Refining a minibinder against a MerR family regulator

A protein surface that is partly charged and partly greasy poses two problems at once. A binder has to cover the nonpolar side chains, and it has to offer partners to any polar groups it shields from water. Such is the site considered here on the mercuric resistance operon regulatory protein, a MerR family transcriptional regulator from Pseudomonadota. All structures and binding outcomes below are computed predictions, not measurements.

The target sequence is: MSYCLSIGALARRTGVKVETIRYYEKIGLLAAPARSAGDHRQYREPALRRLVFIRRARELGFTLDEVRELLALADGGGSCQEVKNVALAHLAGVRERIADLQRLAGSLETLTRRCETASGAAGHCPLIDDLLGG

The starting design, a minibinder of 71 residues in four helices, is: GLTFSEAFDLLRRLAIRYGERHGSKAAALRFVAELRRWARRNGLERYFFDDQDFDQLEFEVEEAFRRLASQ

The predicted pose of the binder on its target:
């Protein structure tokens, strides 16, 4: 029998930020949780397993639409082979997405170090200036 | 390289720090909007961080500021 988890406990268990969990609930990837007498979210084992699946798929670079497709197949009783086939069909897009995101993140990481050392007394961050072309 | 989660978390942290430095949630959300435009303008790839990911980023930034305001 699984214990009930708070949203904070769920986040710590899965490594998924609370804000992300709430977003997944908002868009229907994760079911709305039961509420305690104190109106706190309560999560059980099925929610934990689903969130771990979502996290792992996102780590591999699947888009939210692709994750929704995989979950729908799994919810409808789809076989492991069917899920694998869907994932393989999206693989090229996943690889492009990972590469692009890594390029963006690397550029921003460099600019962030500059921004942290510059101290924005003038109200400008080098990152924003670079983004505006300037 | 960064994983998707690490990259996403970095972008979220950058947006939150920008908003905190400039004293508003609106500034943070403007930063996210500029990131979306920058990604499209640079033409690197069409959806390396697609509109749904930017929608998620906006939501999470907004939620983070809501939590800060409640402290």
């Amino acid at each position: 029998m699984s214990y009930c988890l708070s949203i904070g406990a769920l986040a710590r268990r899965t490594g998924v930020k609370v804000e992300t969990i709430r977003y997944y609930e908002k868009i229907g990837l994760l079911a709305a949780p039961a509420r305690s007498a104190g109106d706190h979210r309560q999560y059980r084992e099925p929610a934990l397993r689903r969130l771990v699946f979502i996290r792992r798929a996102r780590e591999l670079g699947f888009t939210l639409d692709e994750v929704r497709e995989l979950l729908a197949l799994a919810d409808g009783g789809g076989s492991c082979q069917e899920v694998k086939n869907v994932a393989l069909a999206h693989l090229a897009g996943v690889r492009e997405r990972i590469a692009d995101l890594q390029r963006l993140a690397g550029s921003l990481e460099t600019l962030t170090r500059r921004c942290e050392t510059a101290s924005g007394a003038a109200g400008h961050c080098p990152l924003i200036d670079d983004l505006l072309g300037g | 390289g960064l994983t998707f989660s690490e990259a996403f978390d970095l972008l979220r942290r950058l947006a939150i720090r920008y908003g905190e430095r400039h004293g508003s949630k609106a500034a943070a959300l403007r930063f996210v909007a500029e990131l979306r435009r920058w990604a499209r303008r640079n033409g690197l790839e069409r959806y390396f961080f697609d509109d749904q990911d930017f929608d998620q980023l906006e939501f999470e930034v907004e939620e983070a500021f809501r939590r800060l305001a409640s402290q």

The binder's first three helices lie mostly against a leucine-rich surface that includes target Leu101, Leu104, Leu108 and Leu131. Its fourth helix faces a more polar patch around target Glu19, Thr20, Arg22, Tyr23 and Arg58. Each round alters the working design, meaning the best design so far, and is compared with it.

Round 1 tries Phe59Ile in helix 4, and the takeaway is that predicted binding deteriorates sharply. The phenylalanine rests against target Arg22, Tyr23 and Lys26, whereas the variant cannot be placed reliably on the target. A flat ring suits a neighbouring tyrosine and the long stems of arginine and lysine, and the shorter, branched isoleucine probably cannot cover the same surface. Phe59 stays.

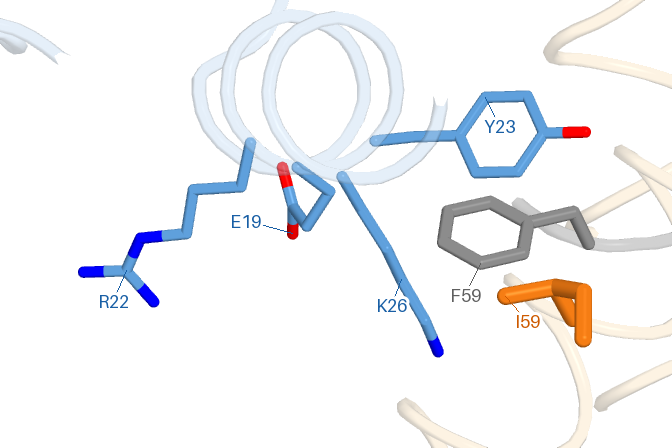
Phe59Ile, with the old side chain in gray, the new one in orange, and target Glu19, Arg22, Tyr23 and Lys26 in blue. These views use one predicted model apiece and draw its polar contacts as dashes; the description keeps to bonds found in a majority of the models.

Introduced into the working design in round 2, Arg21Met produces no net change in predicted binding. This helix 1 arginine only grazes target Ser119, and methionine settles against target Cys115 instead. The pairing is chemically reasonable, but a new contact need not bring a benefit, and the substitution is not kept.

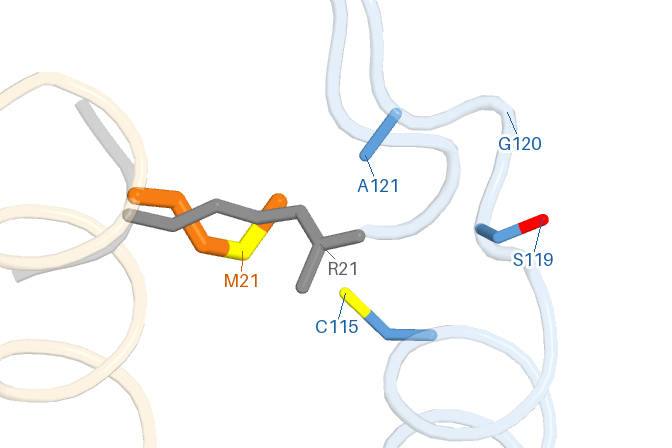
Arg21Met beside target Cys115 and Ser119.

In round 3, the variant with Phe4Gln and Arg17Lys, both in helix 1, underperforms the working design in modelled binding. Binder Phe4 lies against target Arg58 and Leu101, while binder Arg17 just brushes target Glu116. The variant has no dependable placement and is dropped. Trading a packed ring for a polar amide seems the likelier cause, though the substitutions are not tested apart.

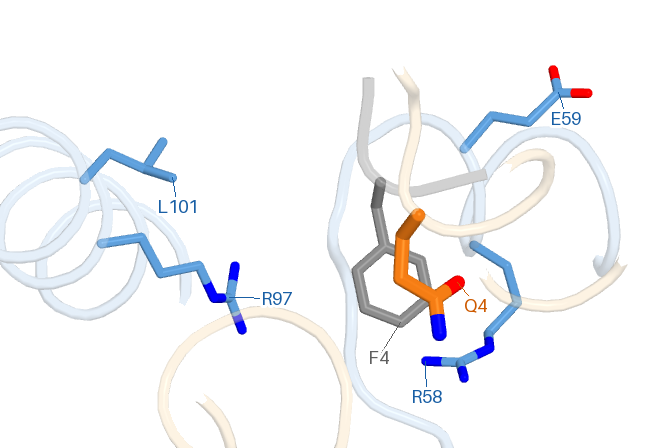
Phe4Gln with target Arg58, Glu59, Arg97 and Leu101.

Round 4 pairs Phe4Tyr with Phe59Asp, and predicted binding deteriorates greatly. The bound arrangement becomes uncertain. Tyrosine adds a hydroxyl to the ring beside target Arg58 and Leu101, and aspartate removes the ring beside target Arg22, Tyr23 and Lys26. An acid might seem well matched to that arginine and lysine, but together with round 1 the result suggests that broad packing matters more there. Both phenylalanines remain.

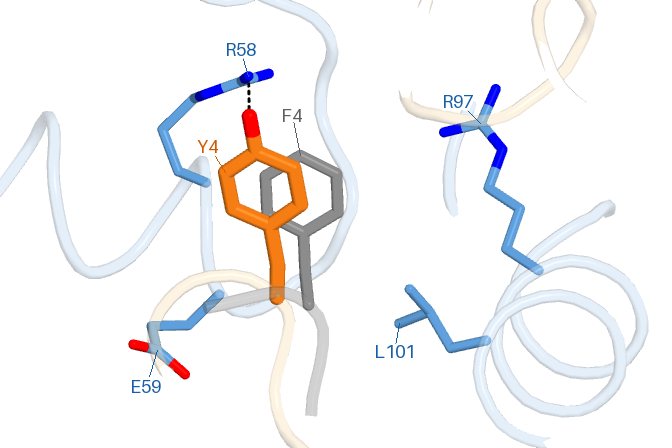
Phe4Tyr near target Arg58, Glu59, Arg97 and Leu101.

In round 5, Leu10Phe and Glu60Arg produce a large loss in computed binding. Binder Leu10, in helix 1, has no consistent partner, but Glu60, in helix 4, sits against target Glu19 and Thr20 and hydrogen bonds to the threonine. Arginine cannot accept such a bond and would bring positive charge near target Lys17. That explanation is only an inference, since the discarded variant gives no trustworthy complex.

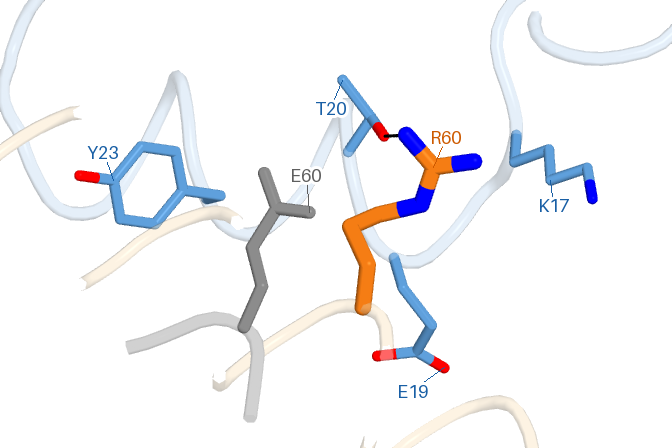
Glu60Arg with target Lys17, Glu19, Thr20 and Tyr23.

The Glu60Leu variant of round 6 falls far short of the working design in predicted binding. It too lacks a reliable position on the target, and here a single substitution is responsible. Leucine offers carbon for packing but nothing for the hydroxyl of target Thr20, so the glutamate's polar tip appears to be important. Glu60 is retained.

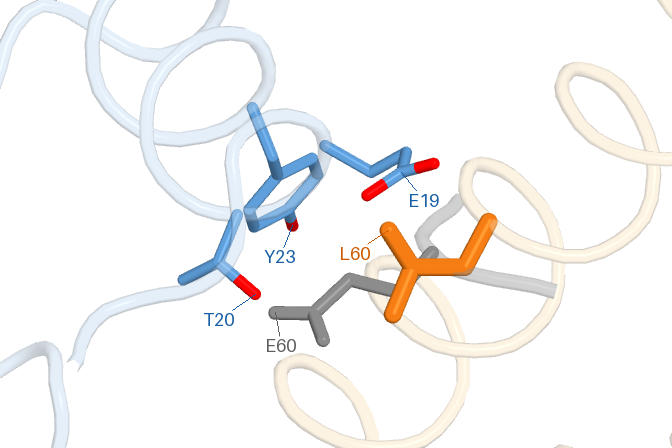
Glu60Leu beside target Glu19, Thr20 and Tyr23.

For Gln56Ser with Glu60Tyr in round 7, the takeaway is a steep drop in expected binding. Binder Gln56, a turn away from Glu60, leans on target Tyr23 and hydrogen bonds to target Arg58. Serine is probably too short to do the same, and tyrosine puts a bulky neutral ring where the carboxylate meets target Thr20. No clear binding mode emerges, and neither substitution is kept.

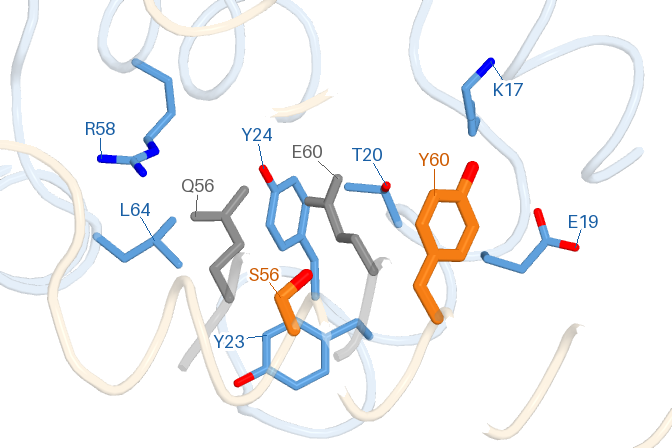
Glu60Tyr and Gln56Ser among target Lys17, Thr20, Tyr23, Arg58 and Leu64.

Introduced in round 8, Arg12Phe produces a gain in predicted binding. The helix 1 arginine lies against target Lys17, which puts like charges close together. Phenylalanine keeps the contact without the charge, and binder Glu60 gains a salt bridge to the same lysine. Relieving the repulsion plausibly frees the lysine to pair with the acid. This variant becomes the working design.

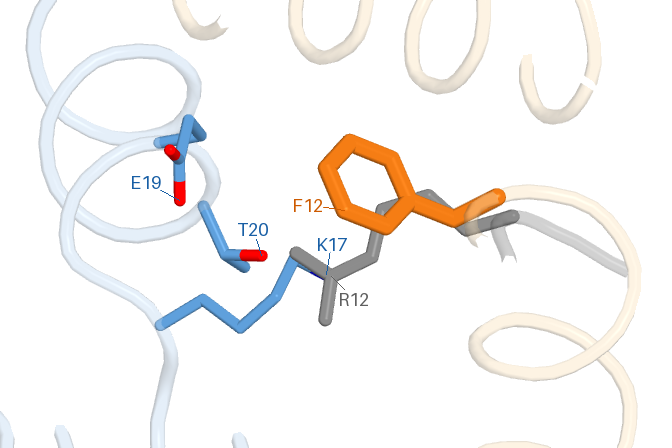
Arg12Phe with target Lys17, Glu19 and Thr20.

In round 9, the variant carrying Leu14Arg and Gln56Tyr is predicted to underperform the working design by a wide margin. Binder Leu14, in helix 1, now touches target Leu127, and Gln56 rests on target Tyr23. The variant's placement is too uncertain to read, but a charge on the greasy surface or a crowding ring beside the tyrosine could each be costly. The pair is set aside.

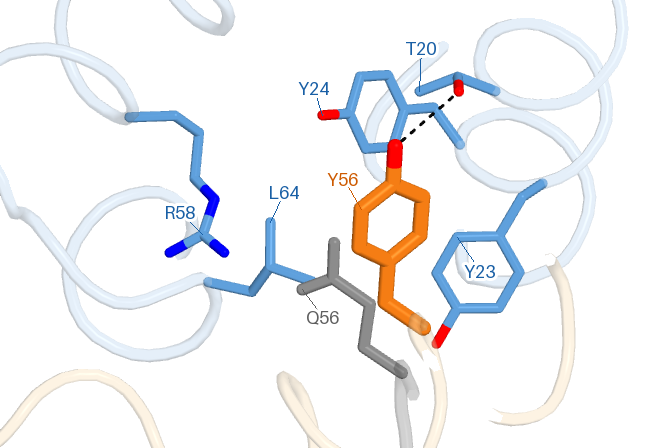
Gln56Tyr near target Tyr23, Tyr24, Arg58 and Leu64.

Round 10 combines Asp55Thr and Glu60Asp in helix 4, and modelled binding deteriorates severely. Binder Asp55 only skims target Tyr23, whereas Glu60 links target Lys17 and Thr20. Aspartate keeps the charge but is one carbon shorter, so lost reach is a likely explanation. The variant has no reliable pose to confirm this, and the threonine may contribute. The working design is unchanged.

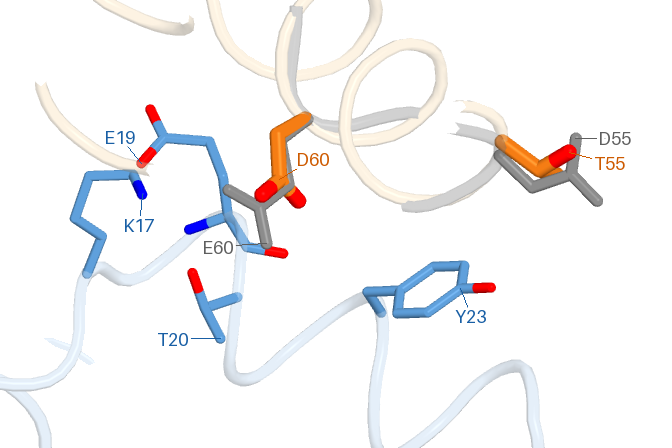
Glu60Asp and Asp55Thr, with the variant laid onto the earlier design's pose, beside target Lys17, Glu19, Thr20 and Tyr23.

In round 11, Ala7Leu and Glu63Leu produce a loss in predicted binding. In helix 4, Leu63 still contacts target Glu19 and Arg22 but gives up the glutamate's salt bridge to Arg22. In helix 1, Leu7 extends alanine's light touch on target Leu101 to Leu104 and Leu108, while binder Phe4 loses its contact with Leu101. These glancing additions apparently fail to repay the losses, and both substitutions are dropped.

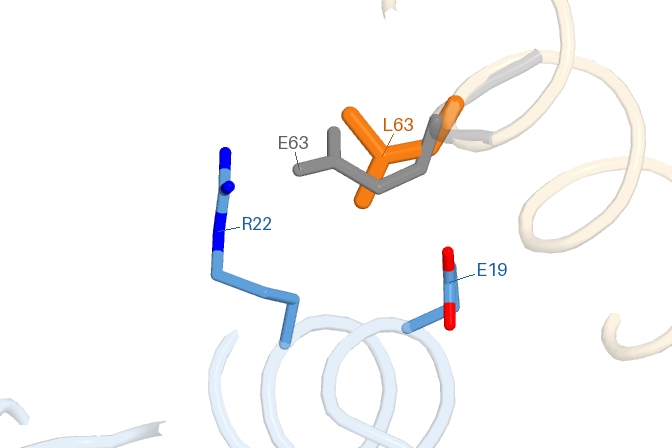
Glu63Leu beside target Glu19 and Arg22.

The round 12 variant, Phe12Leu with Arg46Glu, underperforms the working design in computed binding. Leucine hardly reaches target Lys17, where the ring fits closely. In helix 3, the charge reversal removes a salt bridge to target Glu96 and leaves only a faint contact with target Arg97. Binder Ala64 and Arg67 also lose their packing against target Glu19 and Val18 respectively, and binder Arg66 approaches the like charge of target Arg22. Either substitution could be responsible, and neither is adopted.

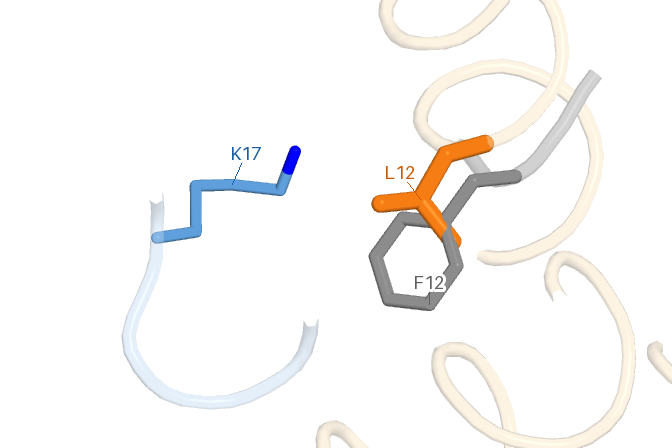
Phe12Leu next to target Lys17.

Round 13 tries Leu2Met with Phe48Ile, and the takeaway is that predicted binding improves. In the binder's opening loop, Leu2 scarcely meets target Ala105, while methionine lies against both Ala105 and Glu109. In helix 3, isoleucine keeps the ring's contacts with target Asp100 and Leu101 and adds Leu104. The closer fit seems to outweigh the loss of contact between binder Phe4 and target Leu101, and between binder Phe31 and target Leu131. The credit cannot be divided, and both substitutions are carried forward.

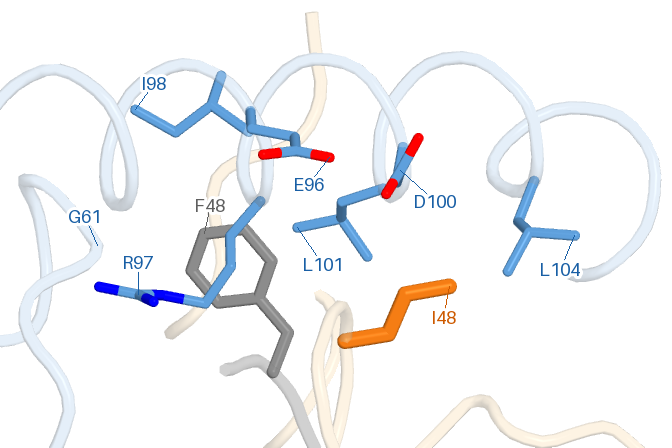
Phe48Ile among target Arg97, Asp100, Leu101 and Leu104.

Introduced together in round 14, Leu14Tyr and Trp38Val produce a large loss in expected binding. The tryptophan, in helix 2, covers target Leu131, but valine finds no lasting contact. Tyr14 merely trades a light touch on target Leu127 for similar ones on Leu131 and Leu132. Binder Leu10 also leaves target Thr112, and binder Tyr47 leaves target Glu96. Poorer coverage of the nonpolar surface is a plausible cause, and the variant is rejected.

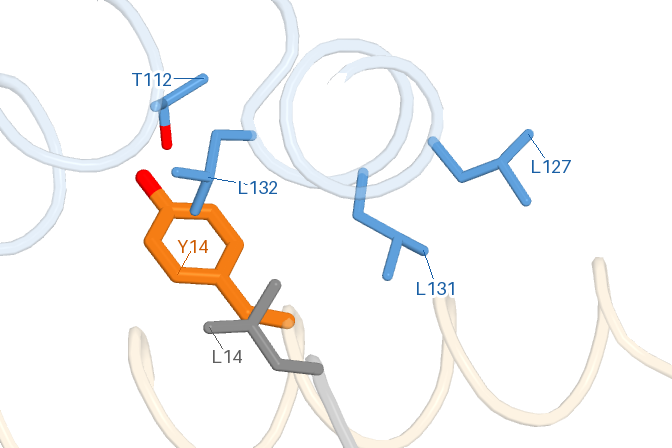
Leu14Tyr with target Thr112, Leu127, Leu131 and Leu132.

In round 15, the variant with Ser5Thr and Glu20Leu, both in helix 1, outperforms the working design in predicted binding. Serine only brushes target Arg58 and Glu59, and threonine, with its extra methyl group, packs against both. Binder position 20 has no regular target contact before or after. The threonine offers the visible explanation, but an effect of leucine on the binder's own helix or charge cannot be excluded. Both join the working design.

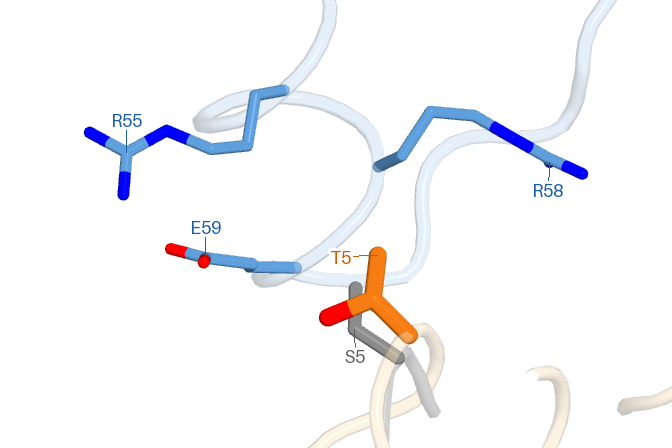
Ser5Thr beside target Arg55, Arg58 and Glu59.

Round 16 brings Ala7Tyr and Trp38Phe, and computed binding deteriorates sharply. Binder Ala7 lightly touches target Leu101 and Leu108, and Trp38 rests on target Leu104. In the variant the binder shifts, and neither new ring holds a steady contact. Binder Arg46 gains a salt bridge to target Asp100, but binder Phe31, Tyr47 and Ile48 come away from target Ile128, Glu96 and Leu104 respectively. The altered shapes seem to unsettle this whole face, and the pair is discarded.

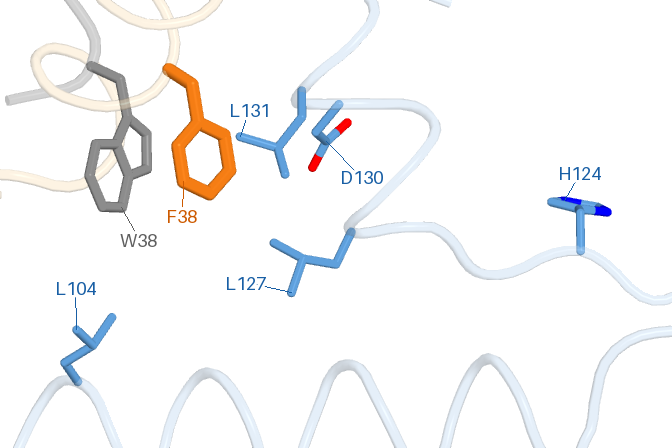
Trp38Phe near target Leu104, His124, Leu127 and Leu131.

In round 17, Met2Gln produces a large loss in predicted binding. Methionine sits on target Ala105, whereas glutamine lies against target Glu59. Binder Phe4 regains target Leu101, but binder Tyr47 loses target Glu96. Because the old and new side chains are similar in length, polarity is the likely problem, an amide being a poor partner for alanine's methyl group. Met2 stays.

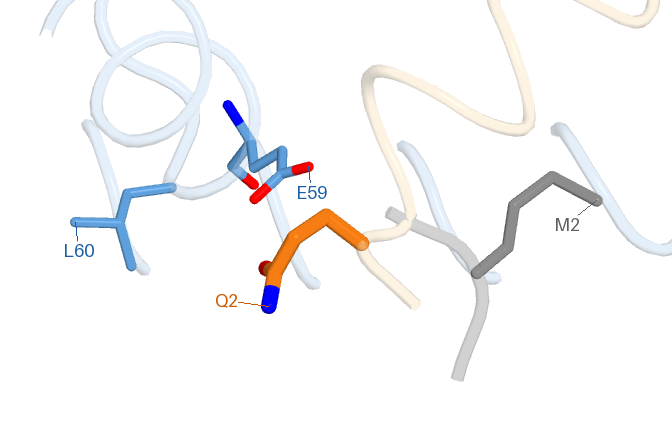
Met2Gln, with the old binder laid onto the new pose, beside target Glu59 and Leu60.

The round 18 variant, Leu14Met with Trp38Phe, underperforms the working design in modelled binding. Binder position 14 moves from target Leu111 to Leu108, and position 38 moves from target Leu104 to Leu131. Both remain in nonpolar company, so the contacts do not readily explain the decline. Every replacement of Trp38 so far accompanies a loss, although always alongside another substitution. Neither change is kept.

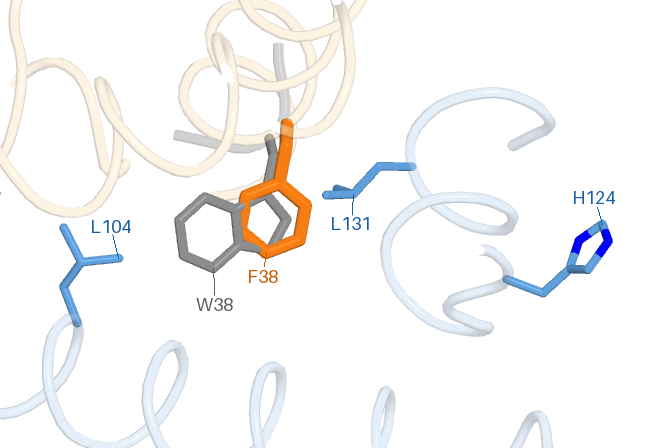
Trp38Phe with target Leu104, His124 and Leu131.

For Ala7Tyr with Glu34Ala in round 19, predicted binding holds steady. Where alanine only skims the surface, Tyr7 packs against target Leu101, Ala105 and Glu109. In helix 2, Ala34 meets target Leu131 and Leu132, where glutamate has no stable contact. Binder Phe12 adds target Glu19 and binder Leu14 adds target Thr112 and Glu116, while binder Tyr47 loses target Glu96. Tyrosine at position 7 can thus be tolerated, which suggests that its effect depends on the accompanying substitution. The added contacts bring no net benefit, so the working design stands.

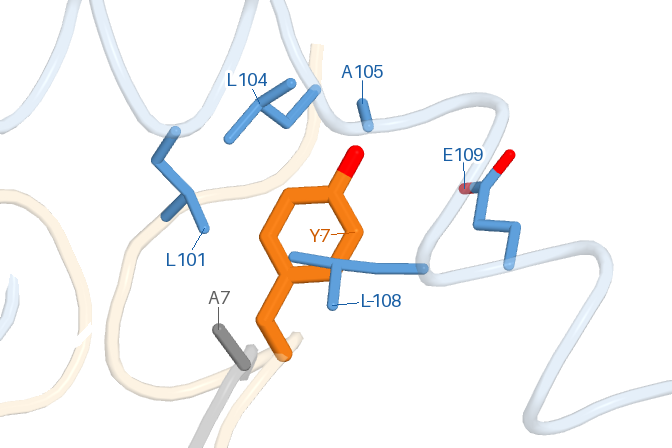
Ala7Tyr among target Leu101, Leu104, Ala105, Leu108 and Glu109.

The best design overall is the one formed in round 15. It carries Leu2Met, Ser5Thr, Arg12Phe, Glu20Leu and Phe48Ile, and it is predicted to bind far better than the starting design, with a confidently modelled interface.

Its sequence is: GMTFTEAFDLLFRLAIRYGLRHGSKAAALRFVAELRRWARRNGLERYIFDDQDFDQLEFEVEEAFRRLASQ

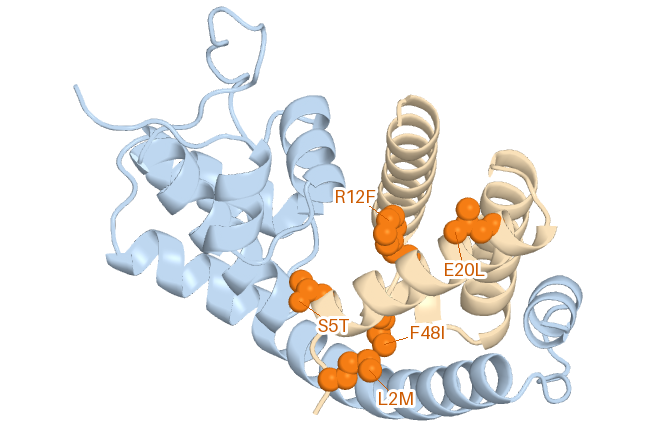
The whole final complex, with the target in pale blue, the binder in pale orange and the side chains that differ from the start as orange spheres.

On the polar patch, the predictions favor side chains matched in both charge and reach. The clearest cases are binder Glu60, which joins target Lys17 and Thr20, and binder Phe59, whose ring spans target Arg22, Tyr23 and Lys26. Around them, binder Asp9, Asp53, Glu63 and Arg67 form salt bridges with target Lys17, Arg58, Arg22 and Glu19 respectively, and binder Gln52 and Gln56 hydrogen bond to target Asp65 and Arg58. Most of these supporting residues are never varied here. A neutral ring is favored at binder position 12, beside target Lys17, while binder Phe4 and Thr5 pack against target Arg58.

On the leucine-rich surface, the predictions favor nonpolar side chains that fit: binder Met2 on target Ala105, binder Leu10 and Leu14 on target Leu108 and Leu111, binder Phe31 on target Ile128 and Leu131, and binder Trp38 and Ile48 around target Leu104. They argue against a positive charge beside target Lys17, a polar amide at binder position 2, and replacing binder Phe59 or Glu60. Less directly, they also discourage shrinking Trp38 or altering Gln56, and they give no reason to prefer a design merely because it touches more of the target.